Interviewer: What surface does this antibody Fv cover on its target, the flagellar secretion chaperone FliS from Bacillota?

Designer: A mostly helical face, where a hydrophobic patch lies beside an acidic stretch and an adjoining loop. Every structure and binding outcome here is a prediction from a modelled interface, not a measurement.

Interviewer: The target sequence is: MDARGYQQYKQQSINSMTPGELLMLLYDELVKRSTLASIALEKQDWTTFEGALDRCIDIVNYLDETLDHKYPISHDLSRMYDYFTYELGRIKVGRNKKELERVRPMLADMRDAFRAAEKGGDASQEKQA

The starting Fv is: VH: QVQLQESGPGLVKPSETLSLTCTVSGFSIEFYPLHWVRQAPGKGLEWLGVIPLLGRTDYNTPFTSRLTISVDTSKNQFSLKLSSVTAADTAVYYCARSRKKGLEHWGQGTLVTVSS VL: EIVLTQSPDFQSVTPKEKVTITCRASQSVLSLLHWYQQKPDQSPKLLIKHASTLLSGIPSRFSGSGSGTDFTLTINSLEAEDAATYYCQQSDNLSYTFGQGTKLEIK

A model of the two together, with the target as the first chain:
Amino acid sequence: MDARGYQQYKQQSINSMTPGELLMLLYDELVKRSTLASIALEKQDWTTFEGALDRCIDIVNYLDETLDHKYPISHDLSRMYDYFTYELGRIKVGRNKKELERVRPMLADMRDAFRAAEKGGDASQEKQA
Amino acid sequence: QVQLQESGPGLVKPSETLSLTCTVSGFSIEFYPLHWVRQAPGKGLEWLGVIPLLGRTDYNTPFTSRLTISVDTSKNQFSLKLSSVTAADTAVYYCARSRKKGLEHWGQGTLVTVSS
Amino acid sequence: EIVLTQSPDFQSVTPKEKVTITCRASQSVLSLLHWYQQKPDQSPKLLIKHASTLLSGIPSRFSGSGSGTDFTLTINSLEAEDAATYYCQQSDNLSYTFGQGTKLEIK
Repeated sequence: MDARGYQQYKQQSINSMTPGELLMLLYDELVKRSTLASIALEKQDWTTFEGALDRCIDIVNYLDETLDHKYPISHDLSRMYDYFTYELGRIKVGRNKKELERVRPMLADMRDAFRAAEKGGDASQEKQA
Repeated sequence: QVQLQESGPGLVKPSETLSLTCTVSGFSIEFYPLHWVRQAPGKGLEWLGVIPLLGRTDYNTPFTSRLTISVDTSKNQFSLKLSSVTAADTAVYYCARSRKKGLEHWGQGTLVTVSS
Repeated sequence: EIVLTQSPDFQSVTPKEKVTITCRASQSVLSLLHWYQQKPDQSPKLLIKHASTLLSGIPSRFSGSGSGTDFTLTINSLEAEDAATYYCQQSDNLSYTFGQGTKLEIK
């Protein structure tokens, strides 16, 4: 789907989004906010840093809420989302650059895996596998 | 601390619209699923609907024609409108926030009576 | 529509007894079954999430088990404060539903 088609679909109705399209938006925002947290950490901008990580945690919690537990892989994904919220919370309190830079690529890897599944088929089919 | 508080008129006339507001604090309202649940006097709990992250609302099927759930992030408020009410809509109305699909945080509830 | 049927509707119990409440779903909800306690004139309180996960701050005398269609809430040594109505709730996709409730009273 090109950028024009995606923007038109998005503007028509948020309620017409497929679950895969919604999840893709959330993953993109998750990675974007984790990058903002990294930049803010380097600048010692703690307000932006904490706000960006809080947003990441909110997004991960919402992703967890959207899981279809009819499929066994959803239990593994839910545990992974628990891991991310735990680590992001710990990073927020400890202001730990090393841990943030360890977790950020993991978030990006998940987004990229989900994006690849979206291009090759339905994201819910990947969760089945 | 996560807190939710219902407010609105306690008496609504039949055929009119019931309108309630839930004011929240302690979390980012736009990123958590928010629910309305009601309980008729002496009866069990009835789920009404949810509004999730991007404003996609899901309503319990019997209410899809009468129920509107909305959010105002600038006011930290989550609202319910139920049109064409009857005496059967008399209930305590709760707002709630879910996590991992369990309703972990509830408001105190507000009684709405539908009567002439 | 997934219907949850609780049993019993009502039970009068003696303190320190073991109490078992069941919830049966009309079709599989996997482990997406949650238990609530509601005392008179109070909001419901989540006790157990995902069939068996006890929420923080809930006494260890409460436990849950089951999967698929058959679920159980157990109170191993009932205390007077446990007199309440208990609800199961399923969250399979877009349709949340509650059981009809089980009222426990103290003898």

Numbering is sequential along each chain. What happens with heavy-chain Leu53→Ile and Leu54→Phe, in CDR-H2?

Designer: Predicted affinity decreases. In the parent, meaning the best design so far, heavy-chain Leu53 rests against target Leu26 and Tyr62, and heavy-chain Leu54 against target Ile14 and Leu22. The candidate cannot be placed reliably, so its contacts offer no explanation. Both substitutions stay hydrophobic, which suggests that shape matters too.

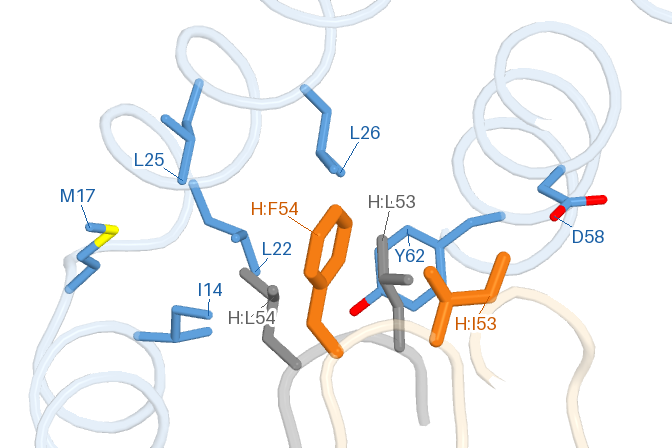
Heavy-chain Leu53→Ile and Leu54→Phe near target Ile14, Leu22, Leu26 and Tyr62, with old side chains gray, new ones orange and target residues blue. In every panel, a dashed line is a polar contact in that particular model; the text counts only contacts that most of the models share.

Interviewer: What about heavy-chain Tyr32→Gln, in CDR-H1?

Designer: Predicted affinity increases greatly, and this becomes the parent. The tyrosine hydrogen-bonds to target Asp58 and Asn61, while glutamine keeps only the bond to Asp58. The binder shifts: heavy-chain Phe31 reaches target Tyr62, heavy-chain Leu54 meets target Thr66, and heavy-chain Arg99 forms a salt bridge with target Asp58, though heavy-chain Leu53 leaves target Leu26. A slimmer polar side chain may let the surrounding loops settle better.

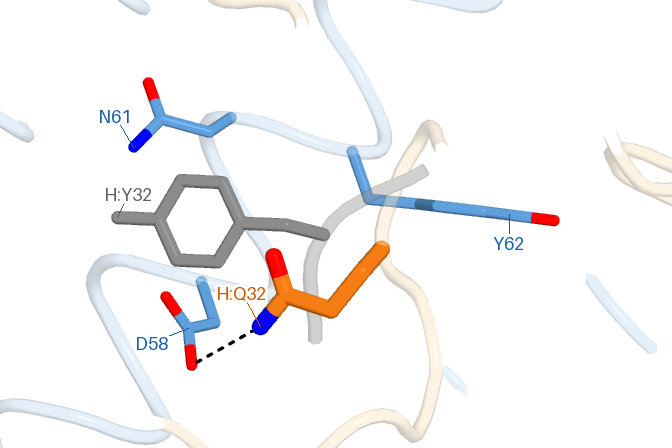
Heavy-chain Tyr32→Gln with target Asp58, Asn61 and Tyr62.

Interviewer: With that glutamine in place, how does heavy-chain Ser98→Arg fare in CDR-H3?

Designer: It brings a large decrease in predicted affinity. The serine hydrogen-bonds to target Glu65, and the arginine candidate has no dependable modelled position. A positive charge looks attractive beside a glutamate, but there may be too little room for so long a side chain.

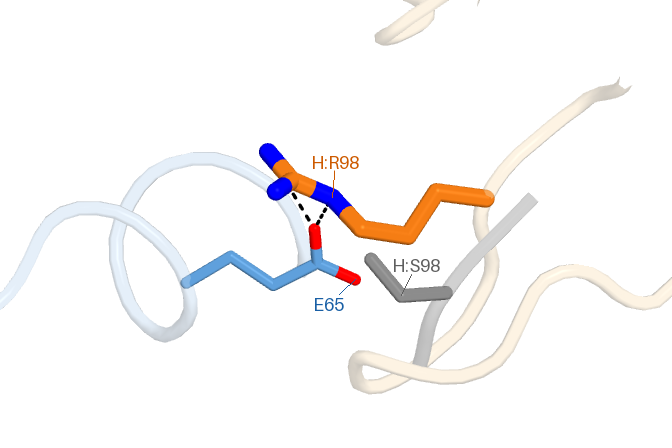
Heavy-chain Ser98→Arg beside target Glu65.

Interviewer: And heavy-chain Phe31→Tyr with Leu54→Asp?

Designer: Predicted affinity decreases. Heavy-chain Leu54 lies against target Leu22, Leu23, Tyr62 and Thr66, whereas aspartate retains only Leu22. The ring at heavy-chain position 31 trades target Tyr62 for Ile59, and as the binder moves, heavy-chain Arg99 loses its salt bridge. A charge on the hydrophobic patch is a plausible cost, though the substitutions are not separated.

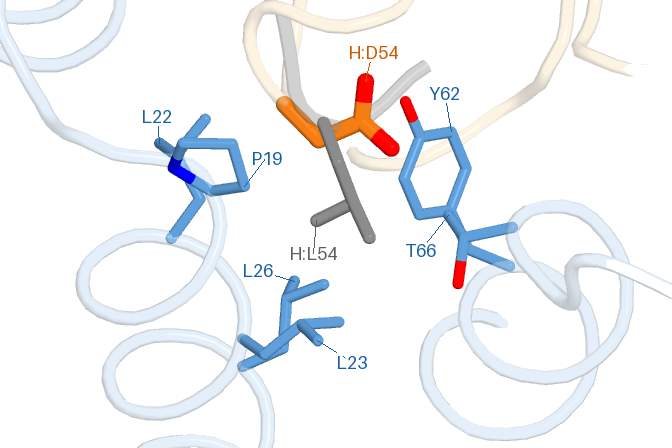
Heavy-chain Leu54→Asp among target Leu22, Leu23, Tyr62 and Thr66.

Interviewer: What comes of heavy-chain Leu53→Phe and Arg99→His?

Designer: The pair decreases predicted affinity. Phenylalanine keeps the leucine's contact with target Tyr62 and adds Leu26, but heavy-chain Phe31 and Leu54 both lose that tyrosine. Histidine, shorter than arginine and mostly neutral, gives up the salt bridge to target Asp58 and only grazes Asn61 and Glu65. Either set of losses could outweigh the added packing.

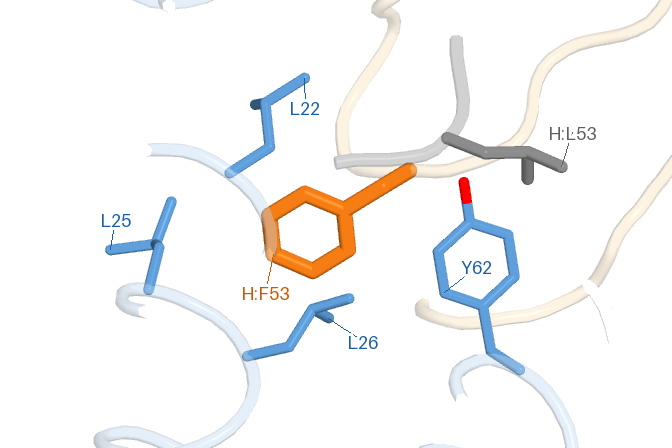
Heavy-chain Leu53→Phe near target Leu26 and Tyr62, with the parent laid onto the candidate's pose.

Interviewer: Suppose heavy-chain Gln32→Lys comes with light-chain Leu32→Val, in CDR-L1.

Designer: Then predicted affinity decreases sharply. Lysine replaces the hydrogen bond to target Asp58 with a salt bridge, but sits near target Arg55, which may repel it. The shorter valine loses the leucine's hold on target His69. Heavy-chain Lys100 also loses its salt bridge to target Asp64 and its backbone hydrogen bond to Glu65, so several causes are possible.

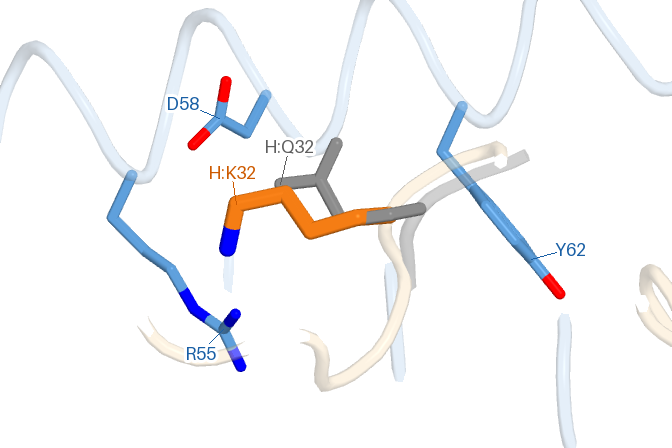
Heavy-chain Gln32→Lys with target Arg55, Asp58 and Tyr62.

Interviewer: What if heavy-chain Gln32→Lys is paired with heavy-chain Leu54→Phe?

Designer: Again the decrease in predicted affinity is large. The parent's glutamine bonds to target Asp58 and its leucine sits on the hydrophobic patch, but this candidate's placement is too uncertain to say what replaces them. Each substitution has now appeared in different unfavorable pairs, though never alone.

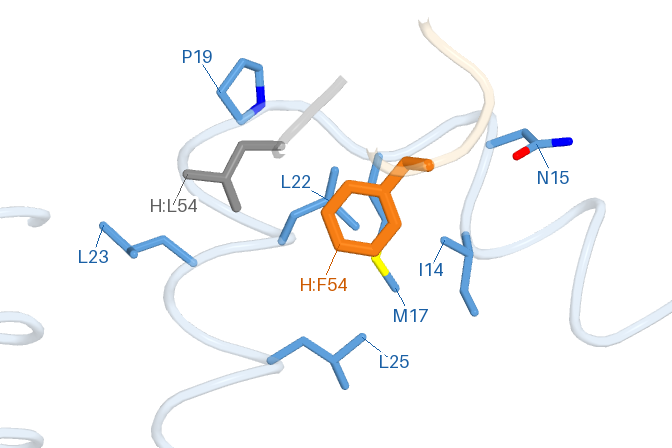
Heavy-chain Leu54→Phe near target Ile14, Leu22 and Leu23, with the candidate laid onto the parent's pose.

Interviewer: How about heavy-chain Lys100→Val with light-chain Leu94→Ile, in CDR-L3?

Designer: Predicted affinity decreases steeply. The lysine forms salt bridges with target Asp64 and Asp82, and valine keeps only the backbone hydrogen bond to Glu65. Light-chain Leu94 merely brushes the target, and isoleucine makes no lasting contact. The lost charge pairing is therefore the likelier cause.

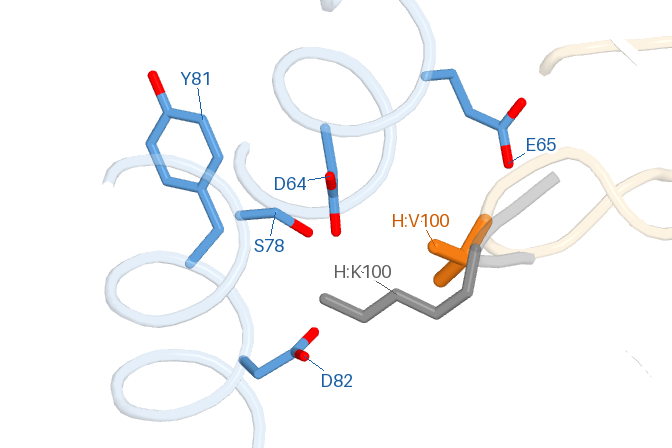
Heavy-chain Lys100→Val with target Asp64, Glu65 and Asp82.

Interviewer: And heavy-chain Arg99→Leu together with Lys100→Arg?

Designer: There is a decrease in predicted affinity. The new arginine preserves the salt bridges to target Asp64 and Asp82. Leucine cannot pair with target Asp58 and hardly reaches Asn61, although heavy-chain Arg97 takes over the Asp58 bridge. Heavy-chain Lys101 also loses its backbone bond to target Glu65. Keeping the charge at heavy-chain position 100 may be why the setback is milder than with valine.

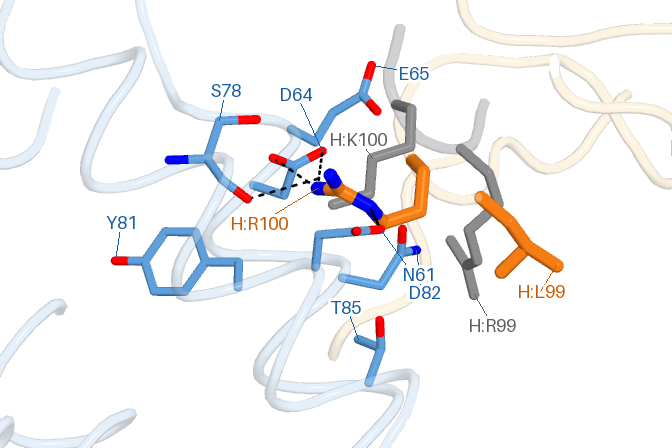
Heavy-chain Arg99→Leu and Lys100→Arg near target Asn61, Asp64, Glu65 and Asp82.

Interviewer: What about heavy-chain Phe31→Tyr with light-chain Leu30→Asp and Leu94→Ser?

Designer: Predicted affinity increases, and all three pass into the new parent. Tyrosine keeps the phenylalanine's contacts with target Leu26 and Tyr62, leaves Arg55, and adds Glu29, Asp58 and Ile59. Heavy-chain Lys100 gains a hydrogen bond to target Ser78. Both light-chain leucines only skim the target, and their replacements touch it little or not at all, so polar residues may suit that rim. No single substitution can take the credit.

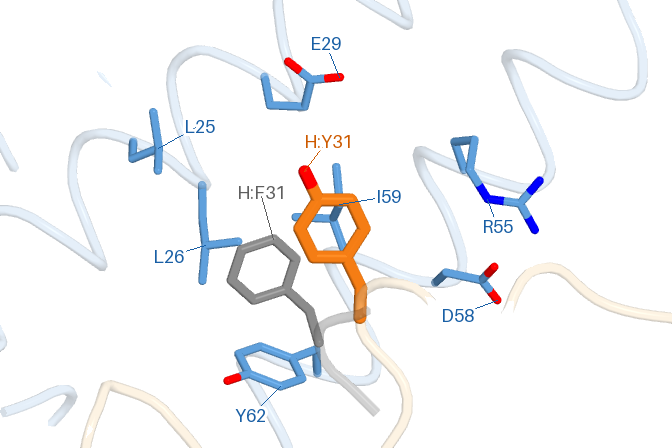
Heavy-chain Phe31→Tyr among target Leu26, Glu29, Asp58, Ile59 and Tyr62.

Interviewer: From that parent, what do heavy-chain Tyr31→Phe and light-chain Asn93→Ser do?

Designer: Predicted affinity is essentially unchanged, and the parent stays. Phenylalanine holds just target Leu26 and Tyr62, and serine drops the asparagine's hydrogen bond to target Asp68. Unless the effects offset each other, neither that bond nor the tyrosine's hydroxyl seems to contribute much.

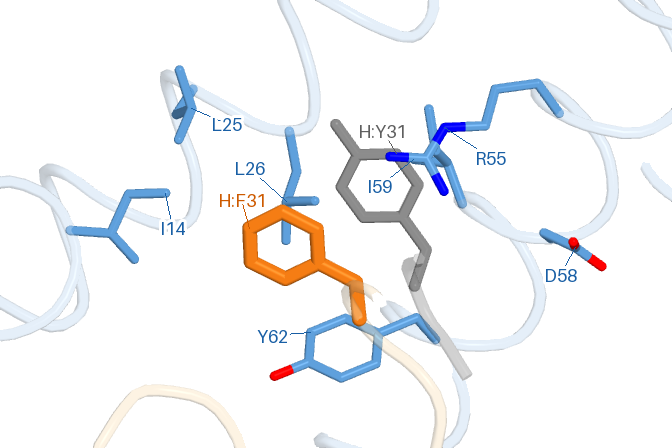
Heavy-chain Tyr31→Phe with target Leu26, Asp58, Ile59 and Tyr62.

Interviewer: How do heavy-chain Pro33→Val, in CDR-H1, and Pro52→Arg, in CDR-H2, fare?

Designer: Together they increase predicted affinity, and both are carried forward. Valine keeps the proline's contact with target Glu65 and adds Tyr62, while arginine lies against that same ring, which its proline scarcely reaches. The binder resettles, so heavy-chain Leu53 regains target Leu26 and a backbone bond to Tyr62, and heavy-chain Arg56 bonds to the backbone of target Ile14. In exchange, heavy-chain Tyr31 leaves target Tyr62, and heavy-chain Leu54 loses target Leu23 and its backbone bond to Tyr62. Replacing rigid prolines may let the loops fit around the ring.

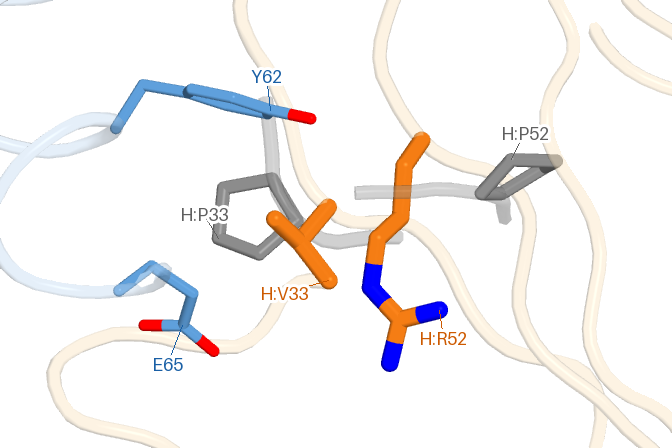
Heavy-chain Pro33→Val and Pro52→Arg beside target Tyr62 and Glu65.

Interviewer: What happens with heavy-chain Ser28→Asn, Ser98→Met and Arg99→Leu?

Designer: This candidate's predicted affinity decreases. Methionine loses the hydrogen bond from heavy-chain Ser98 to target Glu65. The asparagine remains peripheral, like the serine it replaces, and leucine touches target Asn61 as arginine does. Elsewhere, heavy-chain Arg56 loses contacts with target Ile14 and Met17, while heavy-chain Glu30 gains a salt bridge to target Arg55. The result fits a preference for serine at heavy-chain position 98 without isolating it.

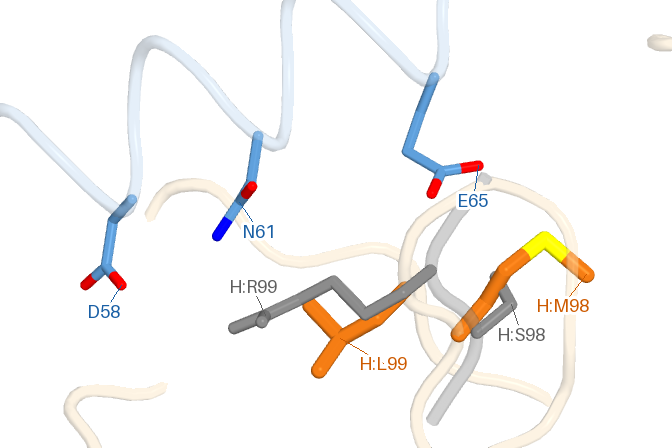
Heavy-chain Ser98→Met and Arg99→Leu with target Asp58, Asn61 and Glu65.

Interviewer: And heavy-chain Tyr31→Phe and Gln32→Lys with light-chain Asn93→Ser?

Designer: Predicted affinity decreases. Phenylalanine retains the tyrosine's contacts and adds target Arg55, lysine turns the hydrogen bond with target Asp58 into a salt bridge, and serine loses only a faint touch. Heavy-chain Arg56 again loses contacts with target Ile14 and Met17, and heavy-chain Arg99 leaves target Asn61. Since the other two substitutions are neutral together in an earlier parent, lysine is the main suspect.

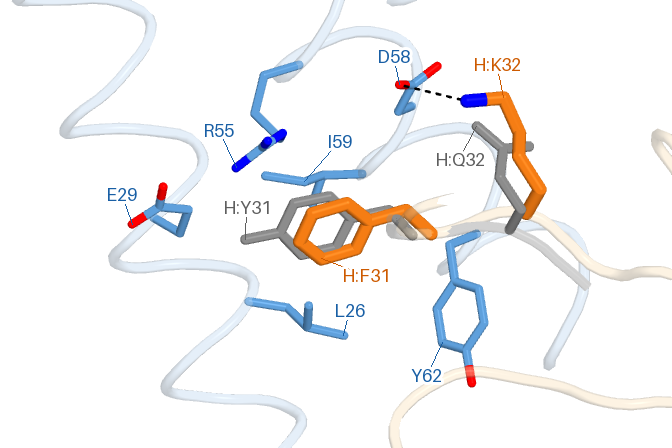
Heavy-chain Tyr31→Phe and Gln32→Lys near target Leu26, Arg55, Asp58 and Ile59.

Interviewer: Which candidate ranks highest overall?

Designer: The one carrying heavy-chain Phe31→Tyr, Tyr32→Gln, Pro33→Val and Pro52→Arg, with light-chain Leu30→Asp and Leu94→Ser. Its predicted affinity is far above the starting design's, and its interface is modelled with confidence.

Its sequence is: VH: QVQLQESGPGLVKPSETLSLTCTVSGFSIEYQVLHWVRQAPGKGLEWLGVIRLLGRTDYNTPFTSRLTISVDTSKNQFSLKLSSVTAADTAVYYCARSRKKGLEHWGQGTLVTVSS VL: EIVLTQSPDFQSVTPKEKVTITCRASQSVDSLLHWYQQKPDQSPKLLIKHASTLLSGIPSRFSGSGSGTDFTLTINSLEAEDAATYYCQQSDNSSYTFGQGTKLEIK

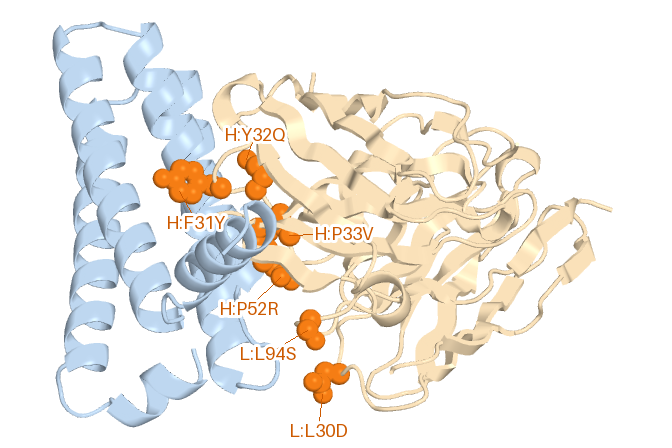
The whole final complex, with the target pale blue, the binder pale orange and side chains that differ from the start as orange spheres.

Interviewer: So what does this target want from a binder?

Designer: The predictions favor an interface carried mainly by the heavy chain. Over target Leu22, Leu26 and Tyr62, they favor heavy-chain Leu53 and Leu54, tyrosine or phenylalanine at heavy-chain position 31, and heavy-chain Val33 with Arg52 in place of the prolines.

Along the acidic stretch, they favor heavy-chain Gln32 bonding to target Asp58, the small heavy-chain Ser98 bonding to target Glu65, and a long positive side chain at heavy-chain position 100 for target Asp64 and Asp82. Heavy-chain Arg99 stays against target Asn61. At the edge, light-chain Leu32 covers target His69 and light-chain Asp92 pairs with target Lys70.

On the heavy chain, the predictions disfavor bulk at 98, tyrosine or lysine at 32, aspartate or phenylalanine at 54, and losing the charge at 100, though much of that evidence comes from combined substitutions. Even on this acidic surface, a positive charge appears to help only where it has room and suitable neighbors.